A lysine on the face of a helix stood at the centre of this site, between a hydrophobic patch and a largely polar rim. The target was a radical SAM protein from Candidatus Enterovibrio luxaltus, possibly a single domain of it, and the binder was an antibody Fv. All structures and binding outcomes described here were computed, not measured.

Target sequence: MEVKSLTLDKVQAMKEIGVTHPRFGLQTFNQEWRNNFNLTASIEQIKSASKILNDNFDYVSFDILYGMNGQSIEEMEIDLEQVISLNTSNIDIYPIDNVMT

Starting Fv: VH: QVQLVQSGGGLVKPGGSLRLSCAASGFTFSKHWMSWIRQAPGKGLEWVSDIYRGGGSAEYADFVKGRLTISRDNVKNSMYLHMNSLRVEDTAVYYCARSANGFDVWGQGTLVTVSA VL: EIVMTQSPGTLSLSPGETATLSCRASQMVEYNLLAWYQQRRGQAPRLLIYGASIRATDTPDRFRGSGSGTDFILTISRLEPEDFAVYYCQYDPVGQNTFGQGTKLEIK

In silico complex, binder last:
Amino acid sequence: MEVKSLTLDKVQAMKEIGVTHPRFGLQTFNQEWRNNFNLTASIEQIKSASKILNDNFDYVSFDILYGMNGQSIEEMEIDLEQVISLNTSNIDIYPIDNVMT
Amino acid sequence: QVQLVQSGGGLVKPGGSLRLSCAASGFTFSKHWMSWIRQAPGKGLEWVSDIYRGGGSAEYADFVKGRLTISRDNVKNSMYLHMNSLRVEDTAVYYCARSANGFDVWGQGTLVTVSA
Amino acid sequence: EIVMTQSPGTLSLSPGETATLSCRASQMVEYNLLAWYQQRRGQAPRLLIYGASIRATDTPDRFRGSGSGTDFILTISRLEPEDFAVYYCQYDPVGQNTFGQGTKLEIK
């Protein structure tokens, strides 16, 4: 499921066909890393999409990338803090050599 | 029965402080974002703040950052608005609301009057 | 910084008529995060429409939301006396929540 393609109409349709466990690719909350990977969804879009999914489904999984060349521990901690603040059911953490596009 | 019950308003002088309370019942409070919205007398609705369902983060309108602080207690099913350094322009009815697909549950409002 | 502009400011109609209320956003509305609220005098607002066109629980089917992008319409068919109230549109993203200034629907 991609951030930019989400709408409340699509969420309603997903619920009507019985989707219960959507998975959502956040990747990172760090704008500089988002730019480096050409991740075009903004941080504000990610936060809004995350809320939409959490408001409409009991179980939502978010994907976070780690191990970028030059990523500090502090940057990774910030990403995890942001995901935890969304209070989601699951966080999937992936190394950079397994990048999803 | 889903409801939000507000308390804690009143009259305060400029520079003063207040804490508004919002008690939730009839739904799983900890699964929902919560919000404060205000309405000055004779004016429209103005969003004040959101708090994430876990309580670890919040969002604020630009005009209130630093003076008004939202918090929640998921054990007591309650949300608060901590108001400091109040100004005359903060005079309004303050509503708490459940933030879901829109603000789908509202409290009845609490009047805050800031007057010298 | 998004501005939600409603028109008209006041709309005077009779019961049984159809009201058309407009809401225009200064920027594209992301994810169809557009909601409509009704506020009767002396009461808290209540949610009517979310997602631009989805009726909230207990919203009568005479209330219809439409539009996308920057231009949104609330249509109220077969006006009832209780429909004469103030209506607000809202853009509801995380961190940028903004209401329009309201349209007062008053009895002619």

Numbering is sequential along each chain. Binder residues carry HC or LC, for heavy or light chain, and unprefixed residues belong to the target.

In the starting model that lysine, K51, lay against HC W33 and hydrogen-bonded to HC S99 and the HC A100 backbone. The light chain covered the patch around V3, L6, L8 and I52, while CDR-H2 reached the rim from S85 to N87. Each trial was compared with the baseline, the best design up to that point.

In trial 1, HC S99Y/LC S53A rendered the binder less potent in predicted binding. The CDR-H3 serine had hydrogen-bonded to K51, whereas tyrosine only rested against K51 and D55, and the neighbouring backbone bond to K51 also went. In CDR-L2, alanine gave up a glancing contact with D9. Depriving the lysine of a polar side chain was a plausible cost, though the changes were not separated.

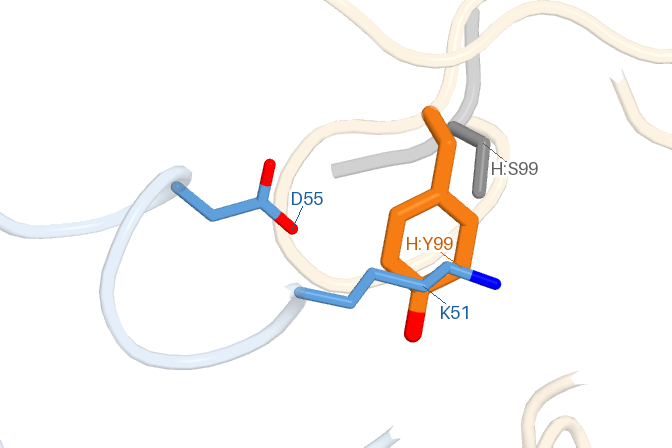
HC S99Y beside K51 and D55, with the old side chain gray, the new one orange and target residues blue. The close-ups each come from a single predicted structure, whose polar contacts are dashed; a bond that most other predictions lack is treated as absent in the text.

Trial 2 tested mutant LC Y31M/P93F, and predicted binding was enhanced. In CDR-L1, methionine gave up the tyrosine's hydrogen bonds to the V3 and Q45 backbones but stayed against V3, L6, Q45 and I52 and reached A49. In CDR-L3, where proline had grazed S48, phenylalanine lay across E44, Q45 and S48. Better nonpolar fit at either position could have explained the gain, and both changes entered the baseline.

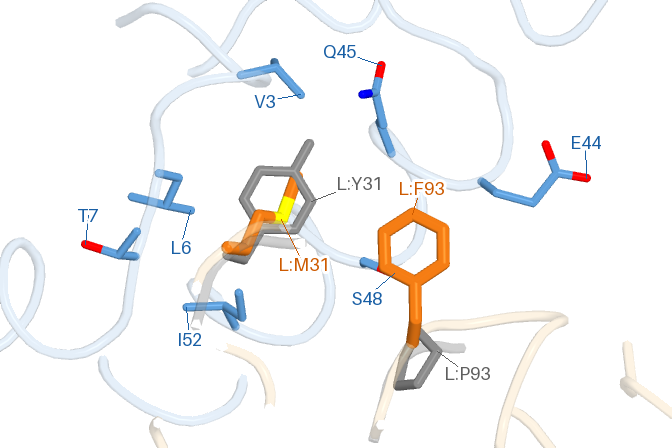
LC Y31M/P93F among V3, L6, E44, Q45, S48 and I52.

With HC S30R/LC L33V in trial 3, affinity was expected to stay put. The CDR-H1 arginine only brushed N87, losing the backbone hydrogen bond that serine had made there. The shorter CDR-L1 valine held I52 but no longer reached L8. Neither lost contact appeared essential, and the baseline stood.

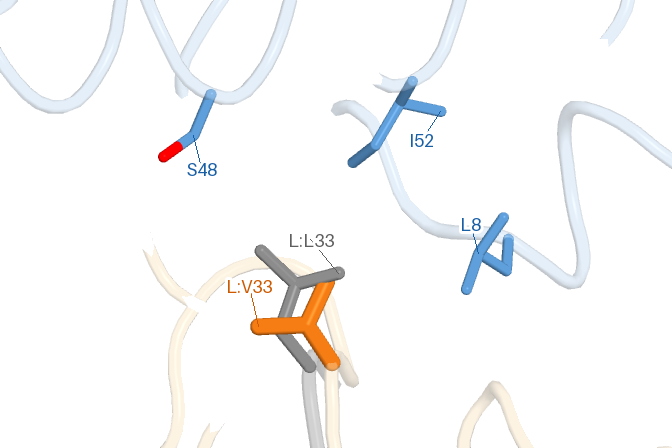
LC L33V with L8, S48 and I52.

The computed outcome for HC S99D/LC F93L in trial 4 was a wash against the baseline. Aspartate turned the serine's hydrogen bond with K51 into a salt bridge, while leucine kept E44 and Q45 but let go of S48. Either both were tolerated or their effects cancelled, and neither was kept.

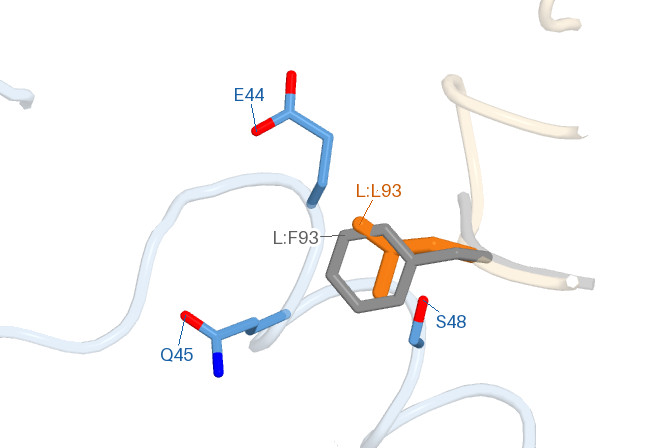
LC F93L beside E44, Q45 and S48.

Taken alone, LC L33F in trial 5 was predicted to bind less tightly than the baseline. Leucine had touched L8 and I52, and the ring met S48 and I52 instead. Nearby, LC N32 gained hydrogen bonds to the target backbone, but LC E30 lost Q45 and LC M31 lost V3. The ring was perhaps too bulky to fit without disturbing CDR-L1, and leucine stayed.

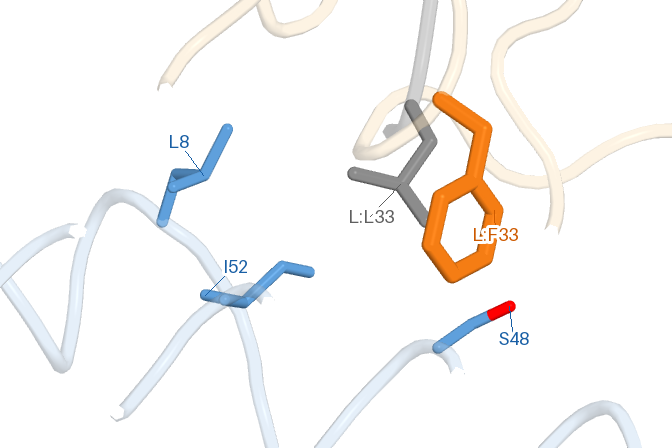
LC L33F with L8, S48 and I52.

When HC S30D/LC L33I was introduced in trial 6, the modelled complex was no different in strength. Isoleucine reproduced the leucine's contacts with L8 and I52, as suited an aliphatic side chain of the same size. Aspartate lost the backbone bond to N87 and found no lasting partner, again suggesting that HC position 30 mattered little. The pair was set aside.

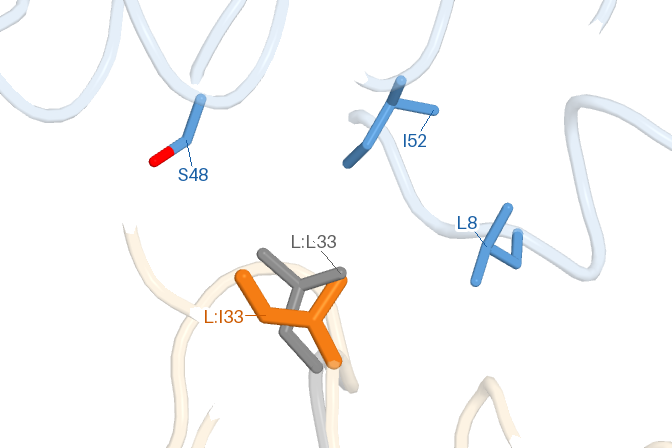
LC L33I next to L8, S48 and I52.

In trial 7, HC S57Y/LC F93N made the binder less potent in the prediction. The CDR-H2 tyrosine leaned on Q82 and S85, where serine had made hydrogen bonds. Asparagine made the opposite trade, replacing the phenylalanine's broad cover of the helix with a hydrogen bond to S48. HC Y52 also lost K47. Either trade could have been responsible, and both were dropped.

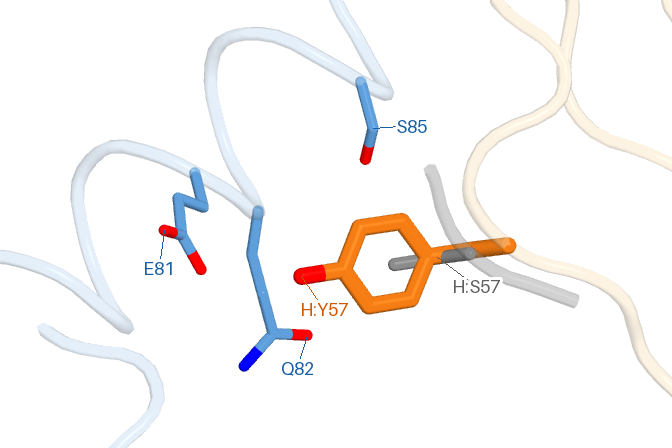
HC S57Y near E81, Q82 and S85.

For mutant HC A100K/LC I54F in trial 8, computed binding was enhanced. In CDR-H3, the alanine's backbone bond to K51 gave way to lysine lying against D55, without a salt bridge, and the HC N101 backbone gained a bond to D55. In CDR-L2, phenylalanine kept the isoleucine's contact with L8 and exchanged Q12 for D9. Closer engagement of D55 or a broader face over L8 may have helped, and the changes were carried forward together.

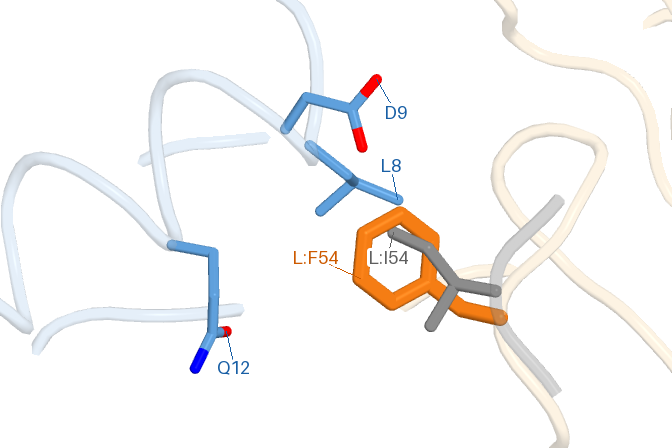
LC I54F with L8, D9 and Q12.

With LC E30V in trial 9, predicted affinity held steady. The CDR-L1 glutamate had both touched and hydrogen-bonded to Q45, and valine kept only the touch. LC M31 lost L6 and S48, while HC W33 picked up L86. The hydrogen bond seemed dispensable, but the baseline kept its glutamate.

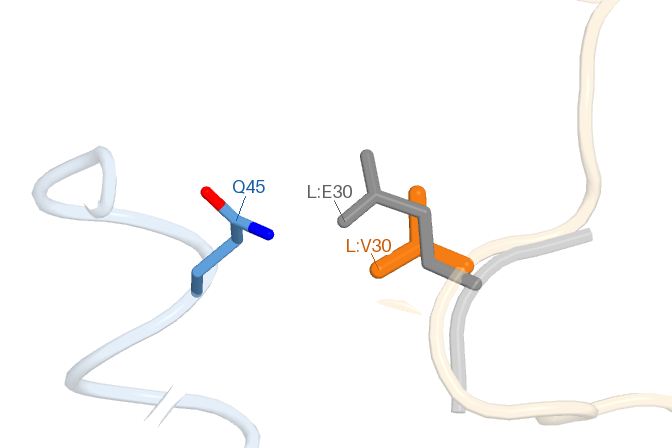
LC E30V beside Q45.

Against the baseline, the predicted outcome for HC S99P/LC Y50F in trial 10 was a loss. Proline retained a backbone bond to K51 but had no hydroxyl to offer it. In the light-chain framework, phenylalanine only skimmed L8 and Q12, where tyrosine had sat against L8. Backbone bonds to D55 and N87 disappeared too. A poorer hold on either K51 or L8 would have fitted the result, and neither change was kept.

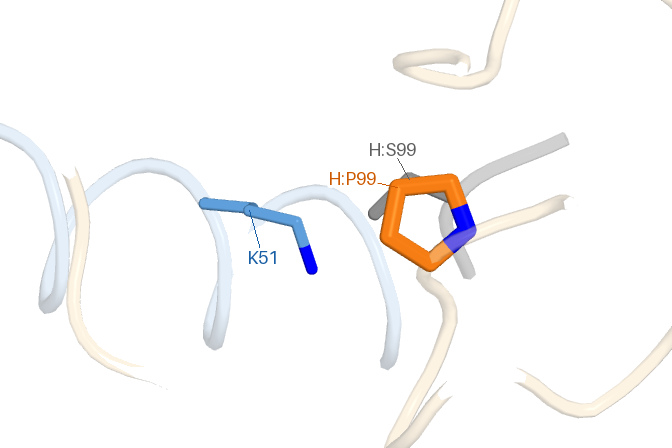
HC S99P beside K51.

The HC N101L/LC Y50V variant of trial 11 was expected to bind less tightly than the baseline. In CDR-H3, leucine touched L8, K51, I52 and D55 but forfeited the asparagine's hydrogen bonds to D55 and N56. The small valine largely withdrew from L8. Even a new salt bridge from HC K100 to D55 apparently failed to make up for what was lost, and the baseline remained.

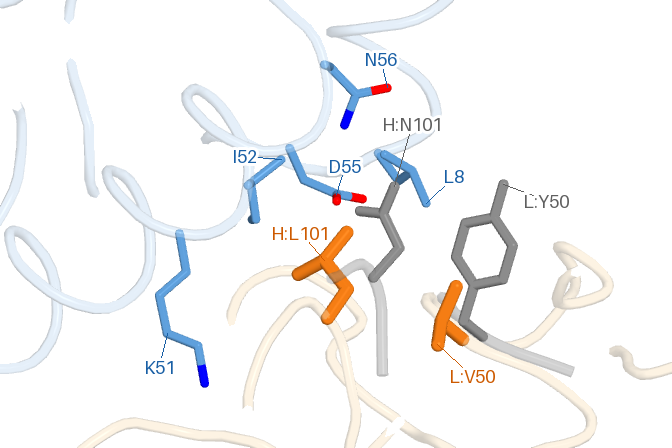
HC N101L/LC Y50V among L8, K51, I52, D55 and N56.

When HC R53P was introduced in trial 12, the modelled complex was tighter. The CDR-H2 arginine had lain against target N54 and N87 and hydrogen-bonded to the L86 and N87 backbones. Proline simply sat against L86, while HC Y52 switched its hydrogen bond from K47 to Q82. A compact, rigid residue may have steadied the loop and avoided the cost of immobilising a long, charged side chain. This became the baseline.

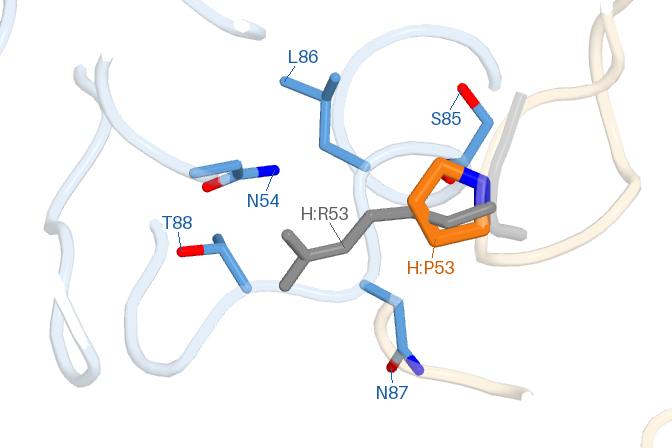
HC R53P with target N54, S85, L86 and N87.

In trial 13, HC P53R/G54N left the binder less potent in computed binding. Arginine returned to target N54 and N87 at the expense of the proline's contact with L86. Asparagine lost the glycine's backbone-to-backbone bond with S85 and hardly met I84 or S85. Undoing the previous gain probably explained at least part of the decline, so the asparagine's share was unclear. Both were discarded.

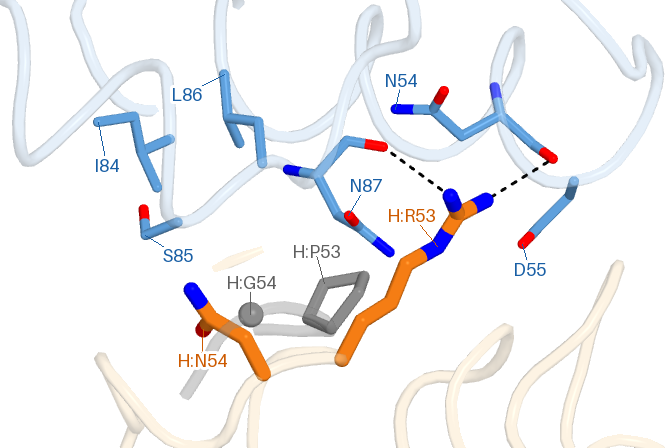
HC P53R/G54N near target N54, I84, S85, L86 and N87.

Trial 14 tested mutant HC S30N/S57Q, and predicted binding was preserved. Asparagine maintained the backbone bond to N87, which needed no particular side chain. Glutamine kept the serine's hydrogen bond to Q82 and added some packing there. These polar replacements did much the same work as the serines and were not adopted.

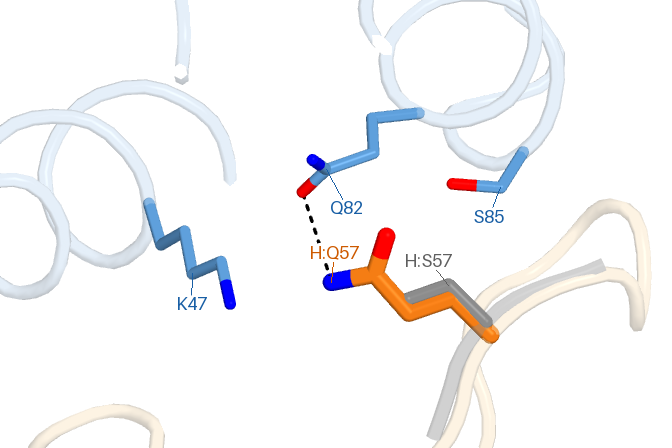
HC S57Q with K47, Q82 and S85.

With LC Y50R in trial 15, affinity was expected to stay where it was. Arginine lay against L8 as tyrosine had, presumably using its long aliphatic stem. Reaching L8 therefore seemed more relevant at this framework position than having a ring. Tyrosine was retained.

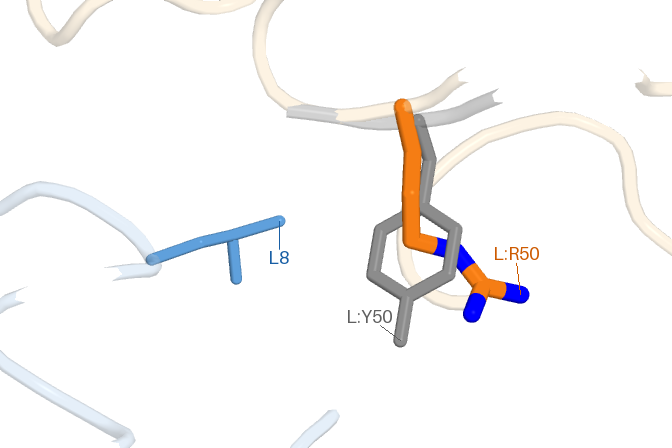
LC Y50R beside L8.

The modelled outcome for HC G54F/S57T in trial 16 was a wash relative to the baseline. Phenylalanine preserved the glycine's backbone bond to S85 and added contact with I84, S85 and N87, whereas threonine lost the hydrogen bond to Q82. A gain and a loss might have cancelled, or both might have been unimportant. The baseline was unchanged.

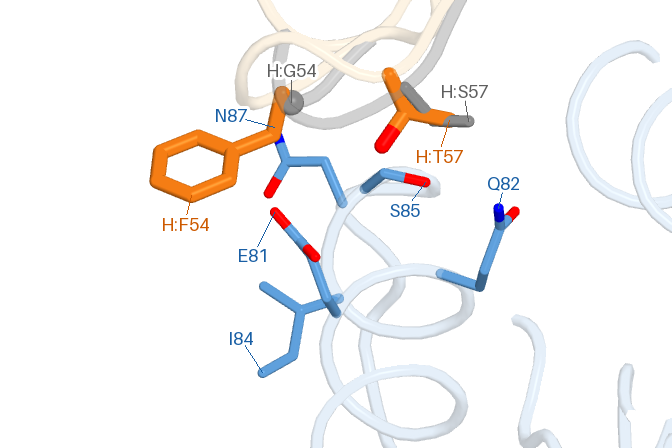
HC G54F/S57T along Q82, I84, S85 and N87.

The HC G54F/S57D variant of trial 17 was predicted to bind about as tightly as the baseline. Phenylalanine again kept the backbone bond and covered I84 and S85, and aspartate preserved the hydrogen bond to Q82. With no gain even then, extra bulk on this rim seemed to offer little, and neither change was taken up.

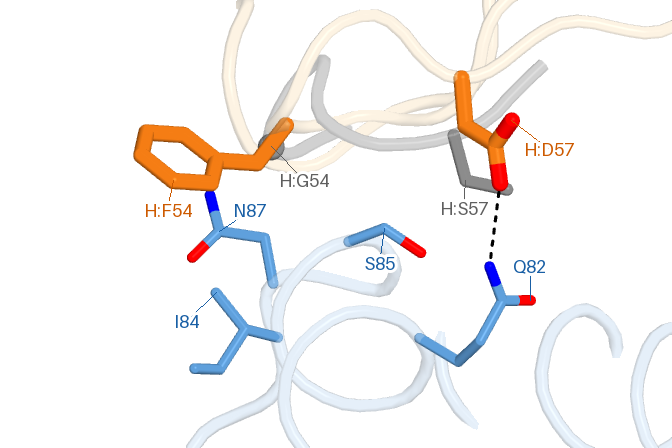
HC G54F/S57D along Q82, I84, S85 and N87.

When HC S99D was introduced alone in trial 18, the computed complex was neither tighter nor weaker. Aspartate kept the serine's backbone bond to K51 and formed a salt bridge with it, but also came close to the negatively charged D55. That repulsion, or the cost of stripping water from a carboxylate, may have offset the bridge. Serine stayed.

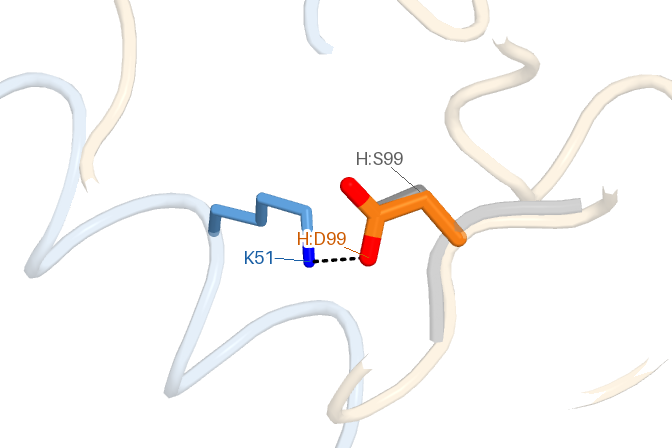
HC S99D beside K51.

The best design overall came from trial 12 and carried HC R53P/A100K and LC Y31M/I54F/P93F. Its predicted binding was far better than that of the starting Fv, with moderate confidence in the modelled interface.

Final Fv: VH: QVQLVQSGGGLVKPGGSLRLSCAASGFTFSKHWMSWIRQAPGKGLEWVSDIYPGGGSAEYADFVKGRLTISRDNVKNSMYLHMNSLRVEDTAVYYCARSKNGFDVWGQGTLVTVSA VL: EIVMTQSPGTLSLSPGETATLSCRASQMVEMNLLAWYQQRRGQAPRLLIYGASFRATDTPDRFRGSGSGTDFILTISRLEPEDFAVYYCQYDFVGQNTFGQGTKLEIK

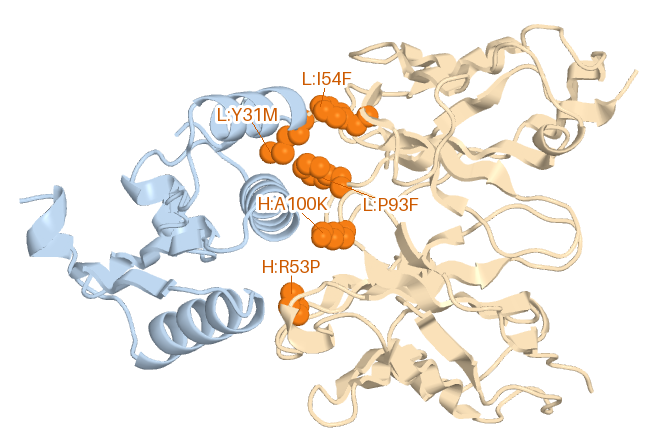
The whole final complex, with the target pale blue, the binder pale orange and side chains that differ from the start as orange spheres.

At the centre of the site, the predictions favored a small polar partner for K51, serine or aspartate at HC 99, along with HC N101 bonding to D55 and N56. Tyrosine or proline at HC 99 and leucine at HC 101 appeared only in poorer designs, though always with a second change. HC K100 against D55 was favored jointly with LC F54. HC W33 on K51, HC E59 paired with K47 and LC V94 on the same helix were never varied, so their worth remained untested.

On the light-chain side, the predictions favored mostly nonpolar cover: methionine at LC 31 over V3, L6 and I52, together with phenylalanine or perhaps leucine at LC 93, and phenylalanine at LC 54 over L8. LC 33 suited an aliphatic residue, and LC 50 a side chain that reached L8, either tyrosine or arginine. Phenylalanine at LC 33 was the clearest thing to avoid. Asparagine at LC 93 and phenylalanine or valine at LC 50 were suspect from paired changes only.

At the rim, the predictions favored proline over arginine at HC 53 against L86, and accepted glycine or phenylalanine at HC 54 with the backbone bond to S85 intact. HC 30 and HC 57 tolerated several polar residues without benefit, while tyrosine at HC 57 remained doubtful.